A binder that lies across the strands of a β-sheet has a mixed surface to match: nonpolar side chains to cover, polar groups that need partners once water is displaced, and charges of both signs. Such a site occurs on a LytTR family transcriptional regulator from Hymenobacter, the target of the 93-residue helical minibinder considered here. All structures and binding outcomes below are computed predictions, not measurements.

Target sequence, possibly one domain of the protein: MKATLPSSPSLPVRKTPARRLPSDQVPPSSPPLKRLLVKDQHKLFFIKVDDILYFEADGNYITLHTRQRTYLLYESLTQLEQRLDSSDFTRIHRSYLINLNYVEELEGYFNGEYLVKLTGGHTLKWTRFYRANAKDFLTKYQ

Starting binder: NVEEIARELIAFINDELATGKYTPAFEDKMQFAAQILSMIVDAYQAGNTKRVQDLINLFQRTLRRYQAEEDSYTPAEQEMLRELRQRAARLFQ

Computed backbone of the complex, before any changes:
């Protein structure tokens, strides 16, 4: 299989930094979630957020991809993102919210996109719409 | 009816997984499928017809996705998925 990566930055880059929420709009009235509750048949599972590799949206439901198994949760991805620690979780796709602590590789892809490899062999597309989040992530590790 | 079909599918999945003849990866897929079915039962009992239909659509998409990965399954797993899809057909009408 032939992989083509840009040898130099040829992607359009806005000079304008990623939009930041005004500080008065981000009051931490409650701490980020540590656990999510999932019901499966007659069991309740208390899922540690740190064990979640990524969230995948499908309609009104979210699949939780954990290190052990997958679970289904009724929640919007946008609402869930607001309840999680933004230093640990970021949106990379309209359907994917990933745990940055499990990123093993970022591979350059066409037009300012990346392929993201997570622990366990999961490969996801980081789309151009969310490229500011990729820049923020990479800046943290300089 | 929808609830009866979903309960029968859950029972089928649970009975098959109890045999212990499937890989952990396939068991995870079947447990996820059973969770969707369990949510269908809950939504049906709550009278939430829109949620029932949304969950049926999700279950159908999930089974299609599992079928597309058929090359990764053992022969027993392929047979279980085929049987599950056959039994589930009434749910998609």
């Amino acid at each position: 299989m032939k992989a083509t990566l840009p040898s130099s930055p040829s992607l359009p880059v806005r000079k304008t930094p990623a939009r930041r929420l005004p500080s008065d709009q981000v009051p931490p009235s409650s701490p980020p979630l540590k656990r999510l509750l999932v019901k499966d048949q007659h069991k309740l599972f208390f899922i540690k957020v740190d064990d979640i590799l990524y969230f995948e949206a499908d309609g009104n439901y979210i699949t939780l991809h954990t290190r052990q198994r997958t679970y289904l949760l009724y929640e919007s991805l946008t609402q869930l993102e607001q309840r999680l620690d933004s230093s640990d979780f970021t949106r990379i796709h309209r359907s994917y919210l990933i745990n940055l602590n499990y990123v093993e590789e970022l591979e350059g892809y066409f037009n300012g996109e990346y392929l993201v490899k997570l622990t366990g062999g999961h490969t996801l597309k980081w789309t151009r719409f969310y490229r500011a989040n990729a820049k923020d992530f990479l800046t943290k590790y300089q | 009816n929808v609830e009866e079909i979903a309960r029968e599918l859950i029972a089928f999945i649970n009975d098959e997984l109890a045999t212990g003849k499937y890989t952990p990866a396939f068991e995870d897929k079947m447990q996820f499928a059973a969770q969707i079915l369990s949510m269908i039962v809950d939504a049906y009992q709550a009278g939430n017809t829109k949620r029932v239909q949304d969950l049926i659509n999700l279950f159908q998409r999930t089974l299609r996705r599992y079928q597309a990965e058929e090359d990764s399954y053992t022969p027993a797993e392929q047979e279980m998925l085929r049987e599950l899809r056959q039994r589930a057909a009434r749910l998609f009408q």

The binder meets the site mainly through helices 2 and 3. Each variant is made from, and compared with, the best design so far, called the parent.

The first variant combines N14->H and Q35->F, and predicted affinity falls sharply. In the parent, N14 on helix 1 only grazes target Q41, whereas Q35 on helix 2 hydrogen-bonds to the backbone of target K39 and L72. Phenylalanine cannot make those bonds, which suggests a cause, but the variant yields no reliable pose to inspect.

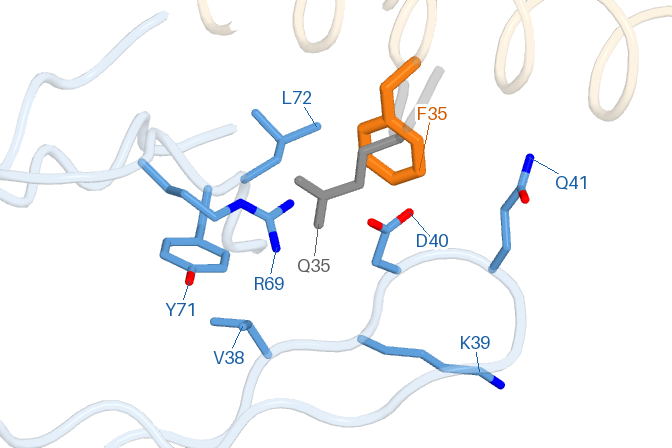
Q35->F is shown with the old side chain gray, the new one orange and target residues, including K39, D40 and L72, blue. The close-ups each come from a single predicted structure, whose polar contacts are dashed; the text goes by what most predictions agree on, which may be fewer bonds.

With D28->Q and R65->K, the modelled interface deteriorates. D28 on helix 2 hydrogen-bonds to both the backbone and side chain of target T70; the longer glutamine still rests against target R69 but makes neither bond. On helix 3, lysine gives up the faint contact of R65 with target D58, and binder L58 also loses touch with that residue. The missing bonds are the likelier cause.

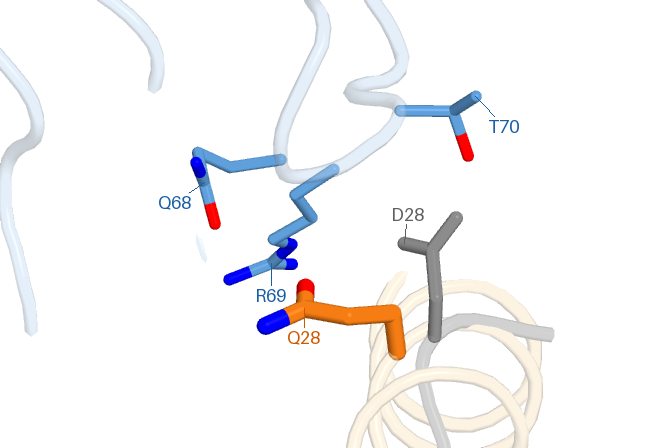
D28->Q is shown beside target Q68, R69 and T70.

The variant carrying F32->H and R51->Q is a poorer predicted binder. F32 on helix 2 covers target T63, T70, Y71 and L72; the more polar histidine hydrogen-bonds to T70 but leaves Y71. On helix 3, R51 lies against target Y74, while its replacement merely brushes Y61. Binder D42 also loses its salt bridge to target K39, though R65 gains one to target D58. The two substitutions cannot be judged separately.

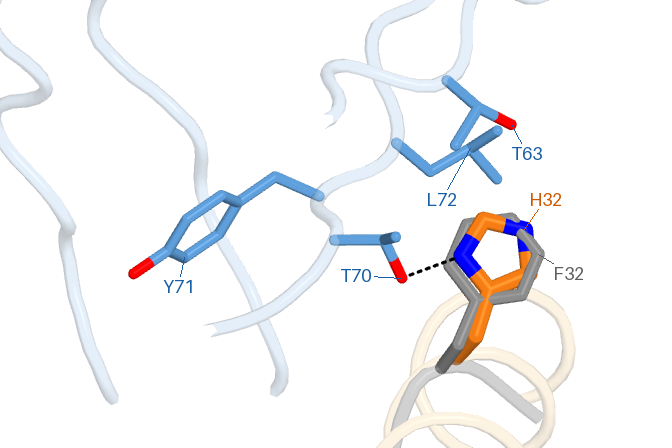
F32->H appears with target T63, T70, Y71 and L72.

F32->Y with L55->F lowers predicted affinity greatly. Both enlarge a side chain already touching the target, F32 at the patch around T63 and L55, on helix 3, at Y61. Crowding is plausible, but no dependable pose emerges to confirm it.

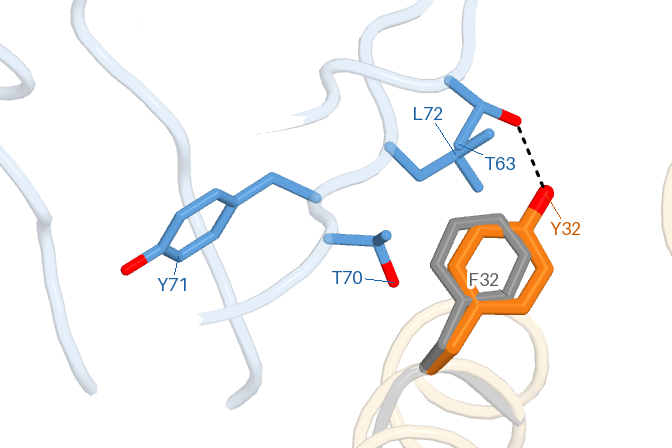
F32->Y is drawn against target T63, T70, Y71 and L72.

After F32->L and R51->L, predicted affinity is essentially unchanged. L32 reaches the same target residues as phenylalanine, and L51 takes over the contact with target Y74, so neither the ring nor the charge seems essential. New links from binder N14 to target Q41 and from binder R65 to target D58 bring no net gain, and the parent stays.

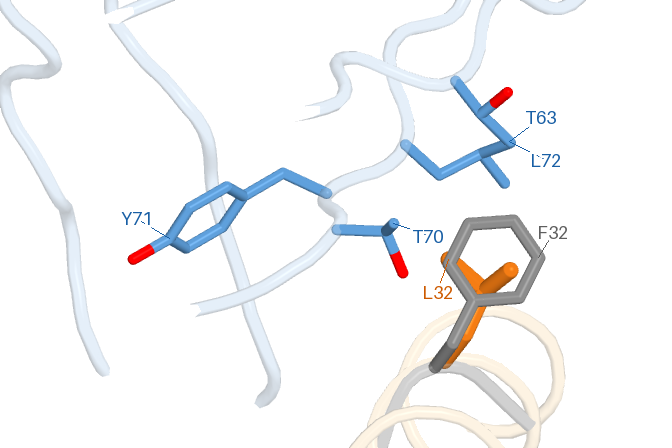
Target T63, T70, Y71 and L72 accompany F32->L.

When L55->F is paired with R61->K, the modelled interface deteriorates severely. On helix 3, lysine preserves the salt bridge from position 61 to target D58. F55 extends beyond target Y61 to L72 and Y74, but binder M39 loses contact with Y61, and binder L58 with target D58. The ring may be gaining contacts at its neighbours' expense, which would also fit the earlier variant containing F55.

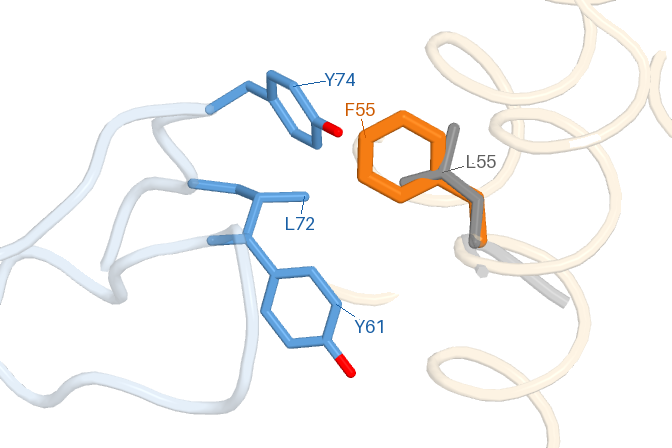
L55->F is shown among target Y61, L72 and Y74.

F32->Q alone leaves predicted affinity about level. Glutamine trades broad nonpolar contact for a hydrogen bond to target T63, while binder L58 leaves target L72 and binder R65 forms a salt bridge with target D58. The gains and losses apparently cancel, and the substitution is not kept.

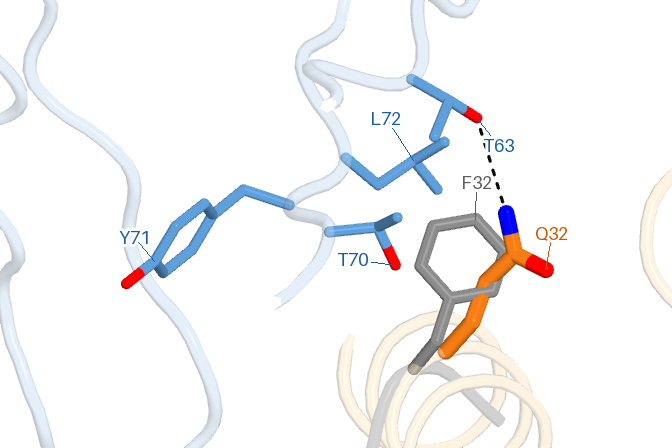
F32->Q is seen with target T63, T70, Y71 and L72.

With D54->E, predicted affinity rises. On helix 3, aspartate scarcely reaches target N60 and Y61, whereas glutamate hydrogen-bonds to N60. The charge is the same, so the benefit probably comes from the reach of the extra methylene group. This variant becomes the parent.

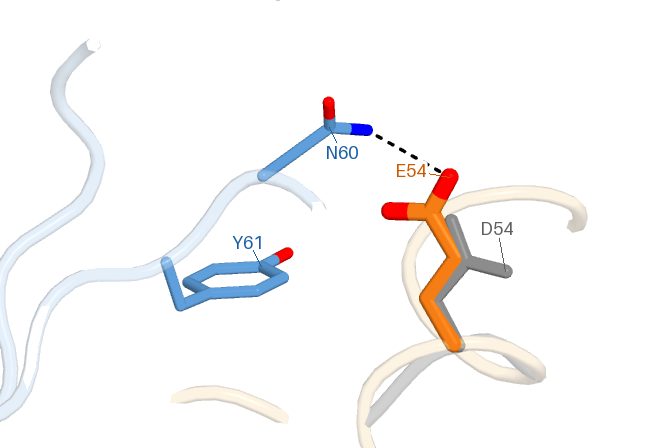
D54->E is shown near target N60 and Y61, with the old binder laid onto the new pose.

Adding Q31->R and F32->Y makes little difference to the modelled interface. On helix 2, Q31 rests against target R69, and arginine brings a like charge close to it. Y32 hydrogen-bonds to target T63 and touches L72 but leaves T70 and Y71, while binder E54 switches from target N60 to Y61. Neither substitution is retained, although the tolerance of tyrosine here further implicates F55 in their earlier pairing.

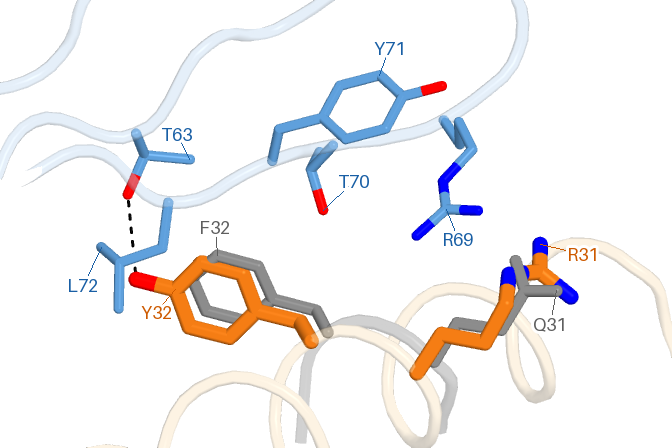
F32->Y and Q31->R appear with target T63, R69, T70, Y71 and L72.

F59->L gives a comparable predicted binder. Neither side chain at this helix 3 position makes a persistent contact with the target, which probably explains the indifference. The parent keeps F59.

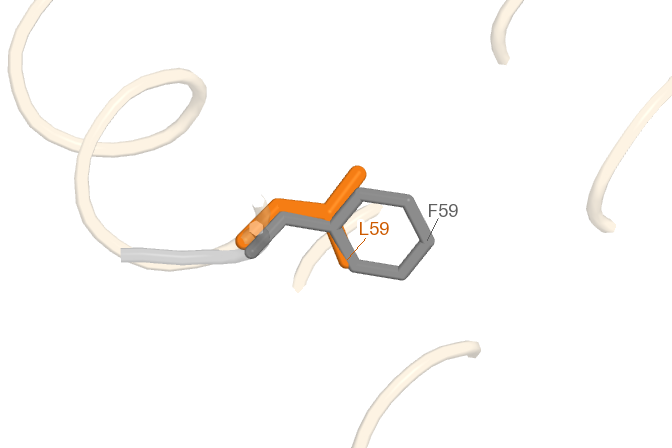
F59->L is shown with no target residue near enough to draw.

Predicted affinity falls with F32->H and Q35->N. Histidine again bonds to target T70 and leaves Y71. Asparagine keeps an amide but is apparently too short: it touches target D40 without bonding to the backbone of K39 or L72. Binder S38 also loses its bond to the target Q41 backbone, and binder Q31 its contact with target R69, so the losses run along helix 2.

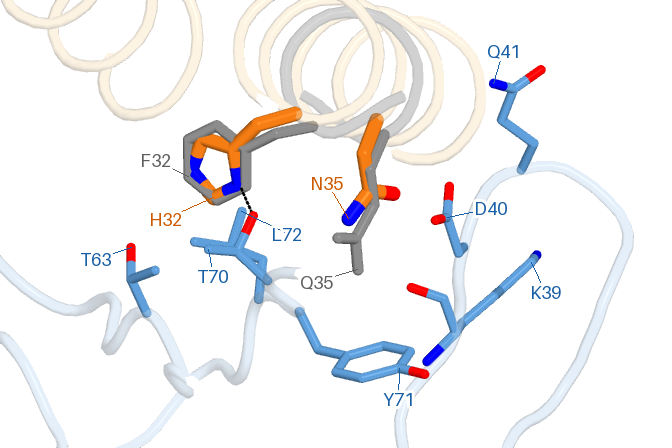
Q35->N and F32->H are shown with target residues including K39, D40, T70 and L72.

D28->N together with A34->E makes a poorer predicted binder. Position 34 on helix 2 only skims target Q41 with either side chain. N28 stays against target R69 but bonds to the backbone of Q68 in place of T70. Both amides tried at position 28 lose the bonds to target T70, suggesting that the carboxylate is better suited to accept them.

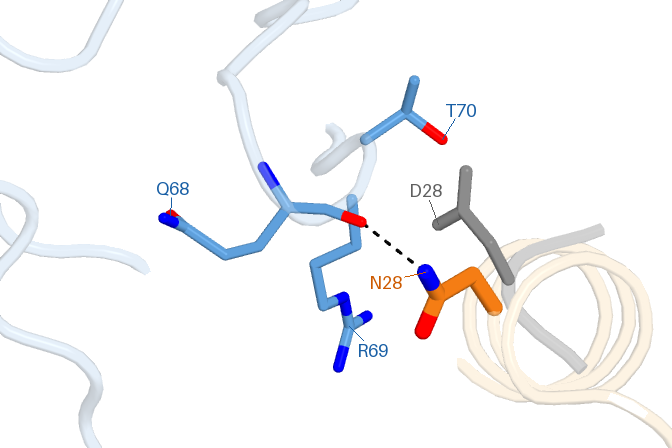
D28->N is drawn beside target Q68, R69 and T70.

With Q31->R and R51->Q, the modelled interface improves. Position 51 exchanges its contact with target Y74 for a hydrogen bond to Y61, while binder E54 loses its bond to target N60. R31 again sits near the like charge of target R69. The new bond may help, but each substitution has appeared in another pairing without benefit, and the contacts do not fully explain the gain. Both join E54 in the new parent.

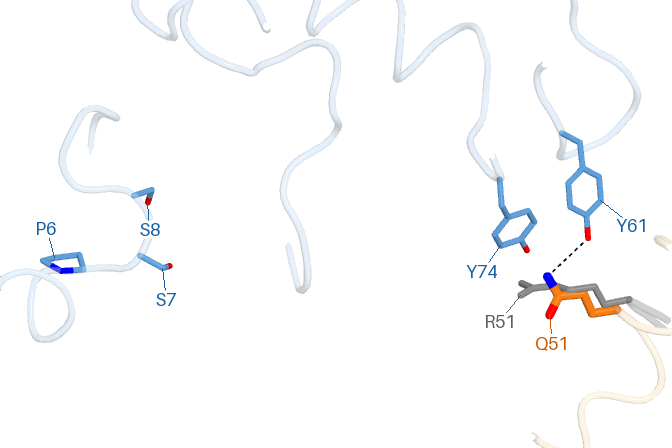
R51->Q is shown with target Y61, Y74 and P6 through S8.

F32->L combined with I36->A raises predicted affinity. Leucine preserves the contacts with target T63, T70, Y71 and L72, and position 36, a turn along helix 2, only grazes L72 before and after. Binder R65 gains a salt bridge to target D58. Smaller side chains may let the helices settle more comfortably, but neither substitution is isolated, and L32 was earlier part of a neutral pair. Both are carried forward.

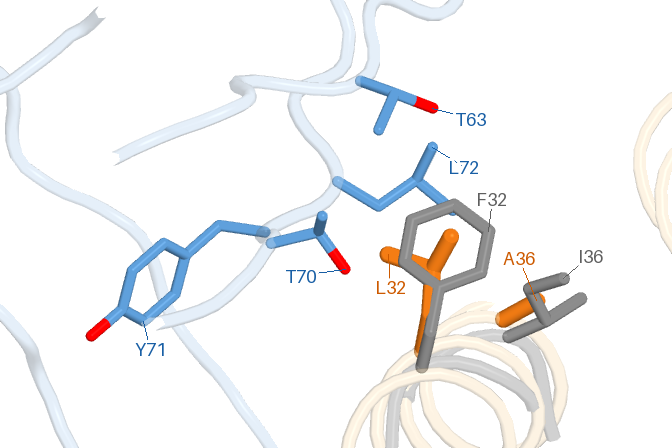
F32->L and I36->A appear opposite target T63, T70, Y71 and L72.

On this parent, Q35->W lowers predicted affinity. Tryptophan spreads over target V38, D40, F45, Y71 and L72 but forfeits the backbone hydrogen bonds of glutamine. Binder S38 also parts from target Q41, and binder L32 from target T63. Broader contact seems a poor exchange for a well-placed amide.

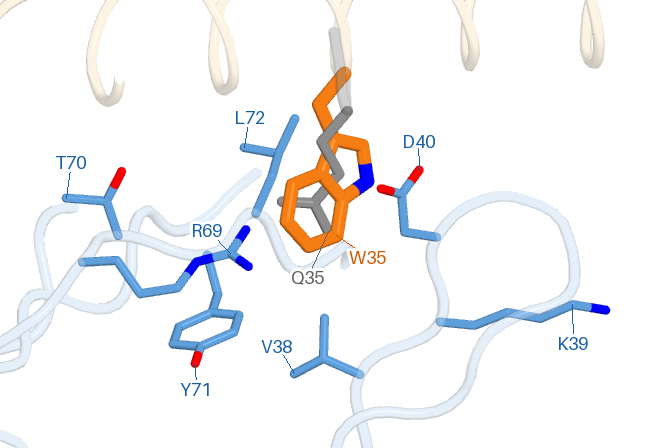
Q35->W is shown among target residues including V38, K39, D40, Y71 and L72.

The variant with R31->W and L32->H is a much poorer predicted binder. Tryptophan removes the pairing of like charges and lies against target D40 and R69. Histidine bonds to target T63 and T70 but leaves Y71, and binder E54 loses the bond it makes to target Y61 in the parent. Every variant containing H32 has fared worse, although always with a second substitution that may share the blame.

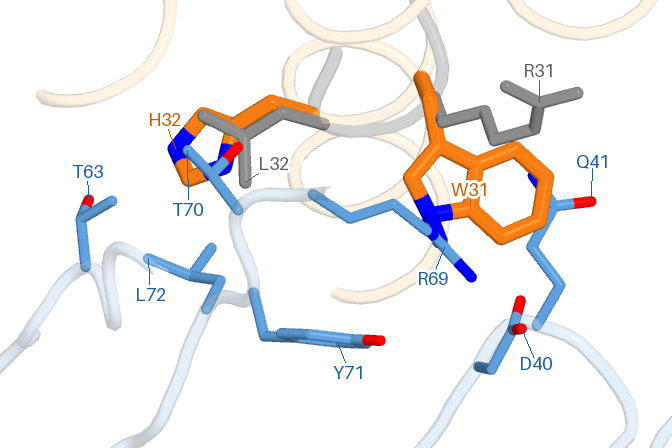
L32->H and R31->W are drawn with target residues including D40, T63, R69 and T70.

I10->H with L32->Q sends predicted affinity steeply down. On helix 1, I10 hardly meets target Q41, whereas histidine presses against it and bonds to D40. Q32 trades the contacts of leucine for a bond to target T63. The binder shifts, and its S38 no longer nestles against target Q41. Since Q32 was tolerated earlier, H10 is suspect, though the parent has also changed since then.

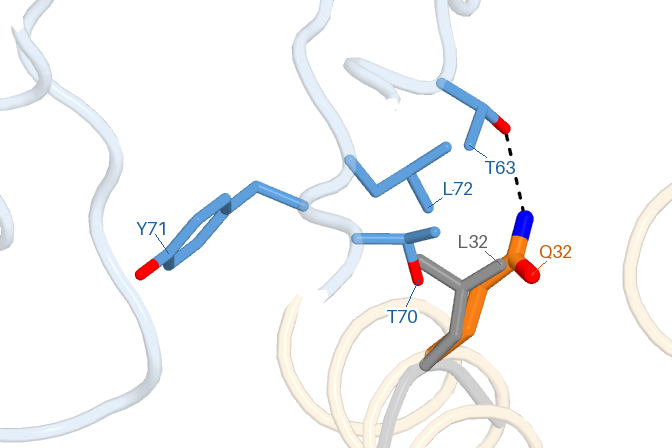
L32->Q is shown facing target T63, T70, Y71 and L72.

The best design carries Q31->R, F32->L, I36->A, R51->Q and D54->E. It is a far better predicted binder than the start, and its interface is modelled with confidence.

Final binder: NVEEIARELIAFINDELATGKYTPAFEDKMRLAAQALSMIVDAYQAGNTKQVQELINLFQRTLRRYQAEEDSYTPAEQEMLRELRQRAARLFQ

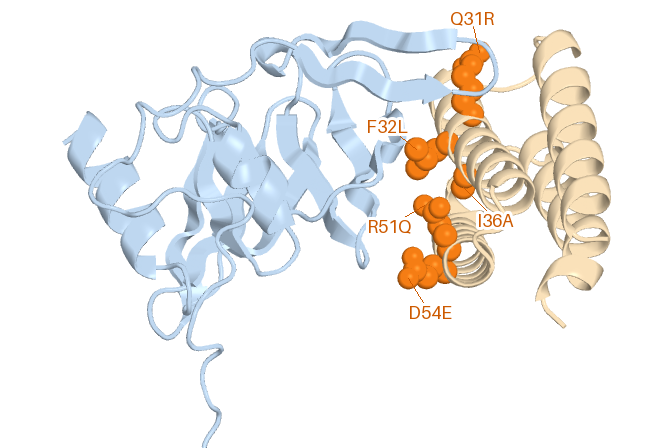
The whole final complex shows the target in pale blue and the binder in pale orange, with side chains that differ from the start as orange spheres.

Against this target, the predictions favor a helix 2 that hydrogen-bonds to backbone: aspartate at 28 for target T70, glutamine at 35 for target K39 and L72, and serine at 38 for target Q41. Position 32 tolerates several side chains, with leucine, alongside alanine at 36, in the best combination. Binder M39, L55 and L58 supply nonpolar cover for the patch formed by target Y61 and L72. Beside them, the predictions favor polar side chains long enough to bond to target Y61, namely glutamine at 51 and glutamate at 54. Binder D42 pairs with target K39, and binder R61 and R65 with target D58. Positions 38, 39, 42 and 58 were never varied, so their roles rest on contacts alone.

The predictions disfavor shortening Q35 or making it aromatic. On the weaker evidence of paired substitutions, they also disfavor amides at 28, histidine at 32 and phenylalanine at 55. In these models, a larger side chain is a poor bargain when its new contacts cost backbone hydrogen bonds or the fit of its neighbours.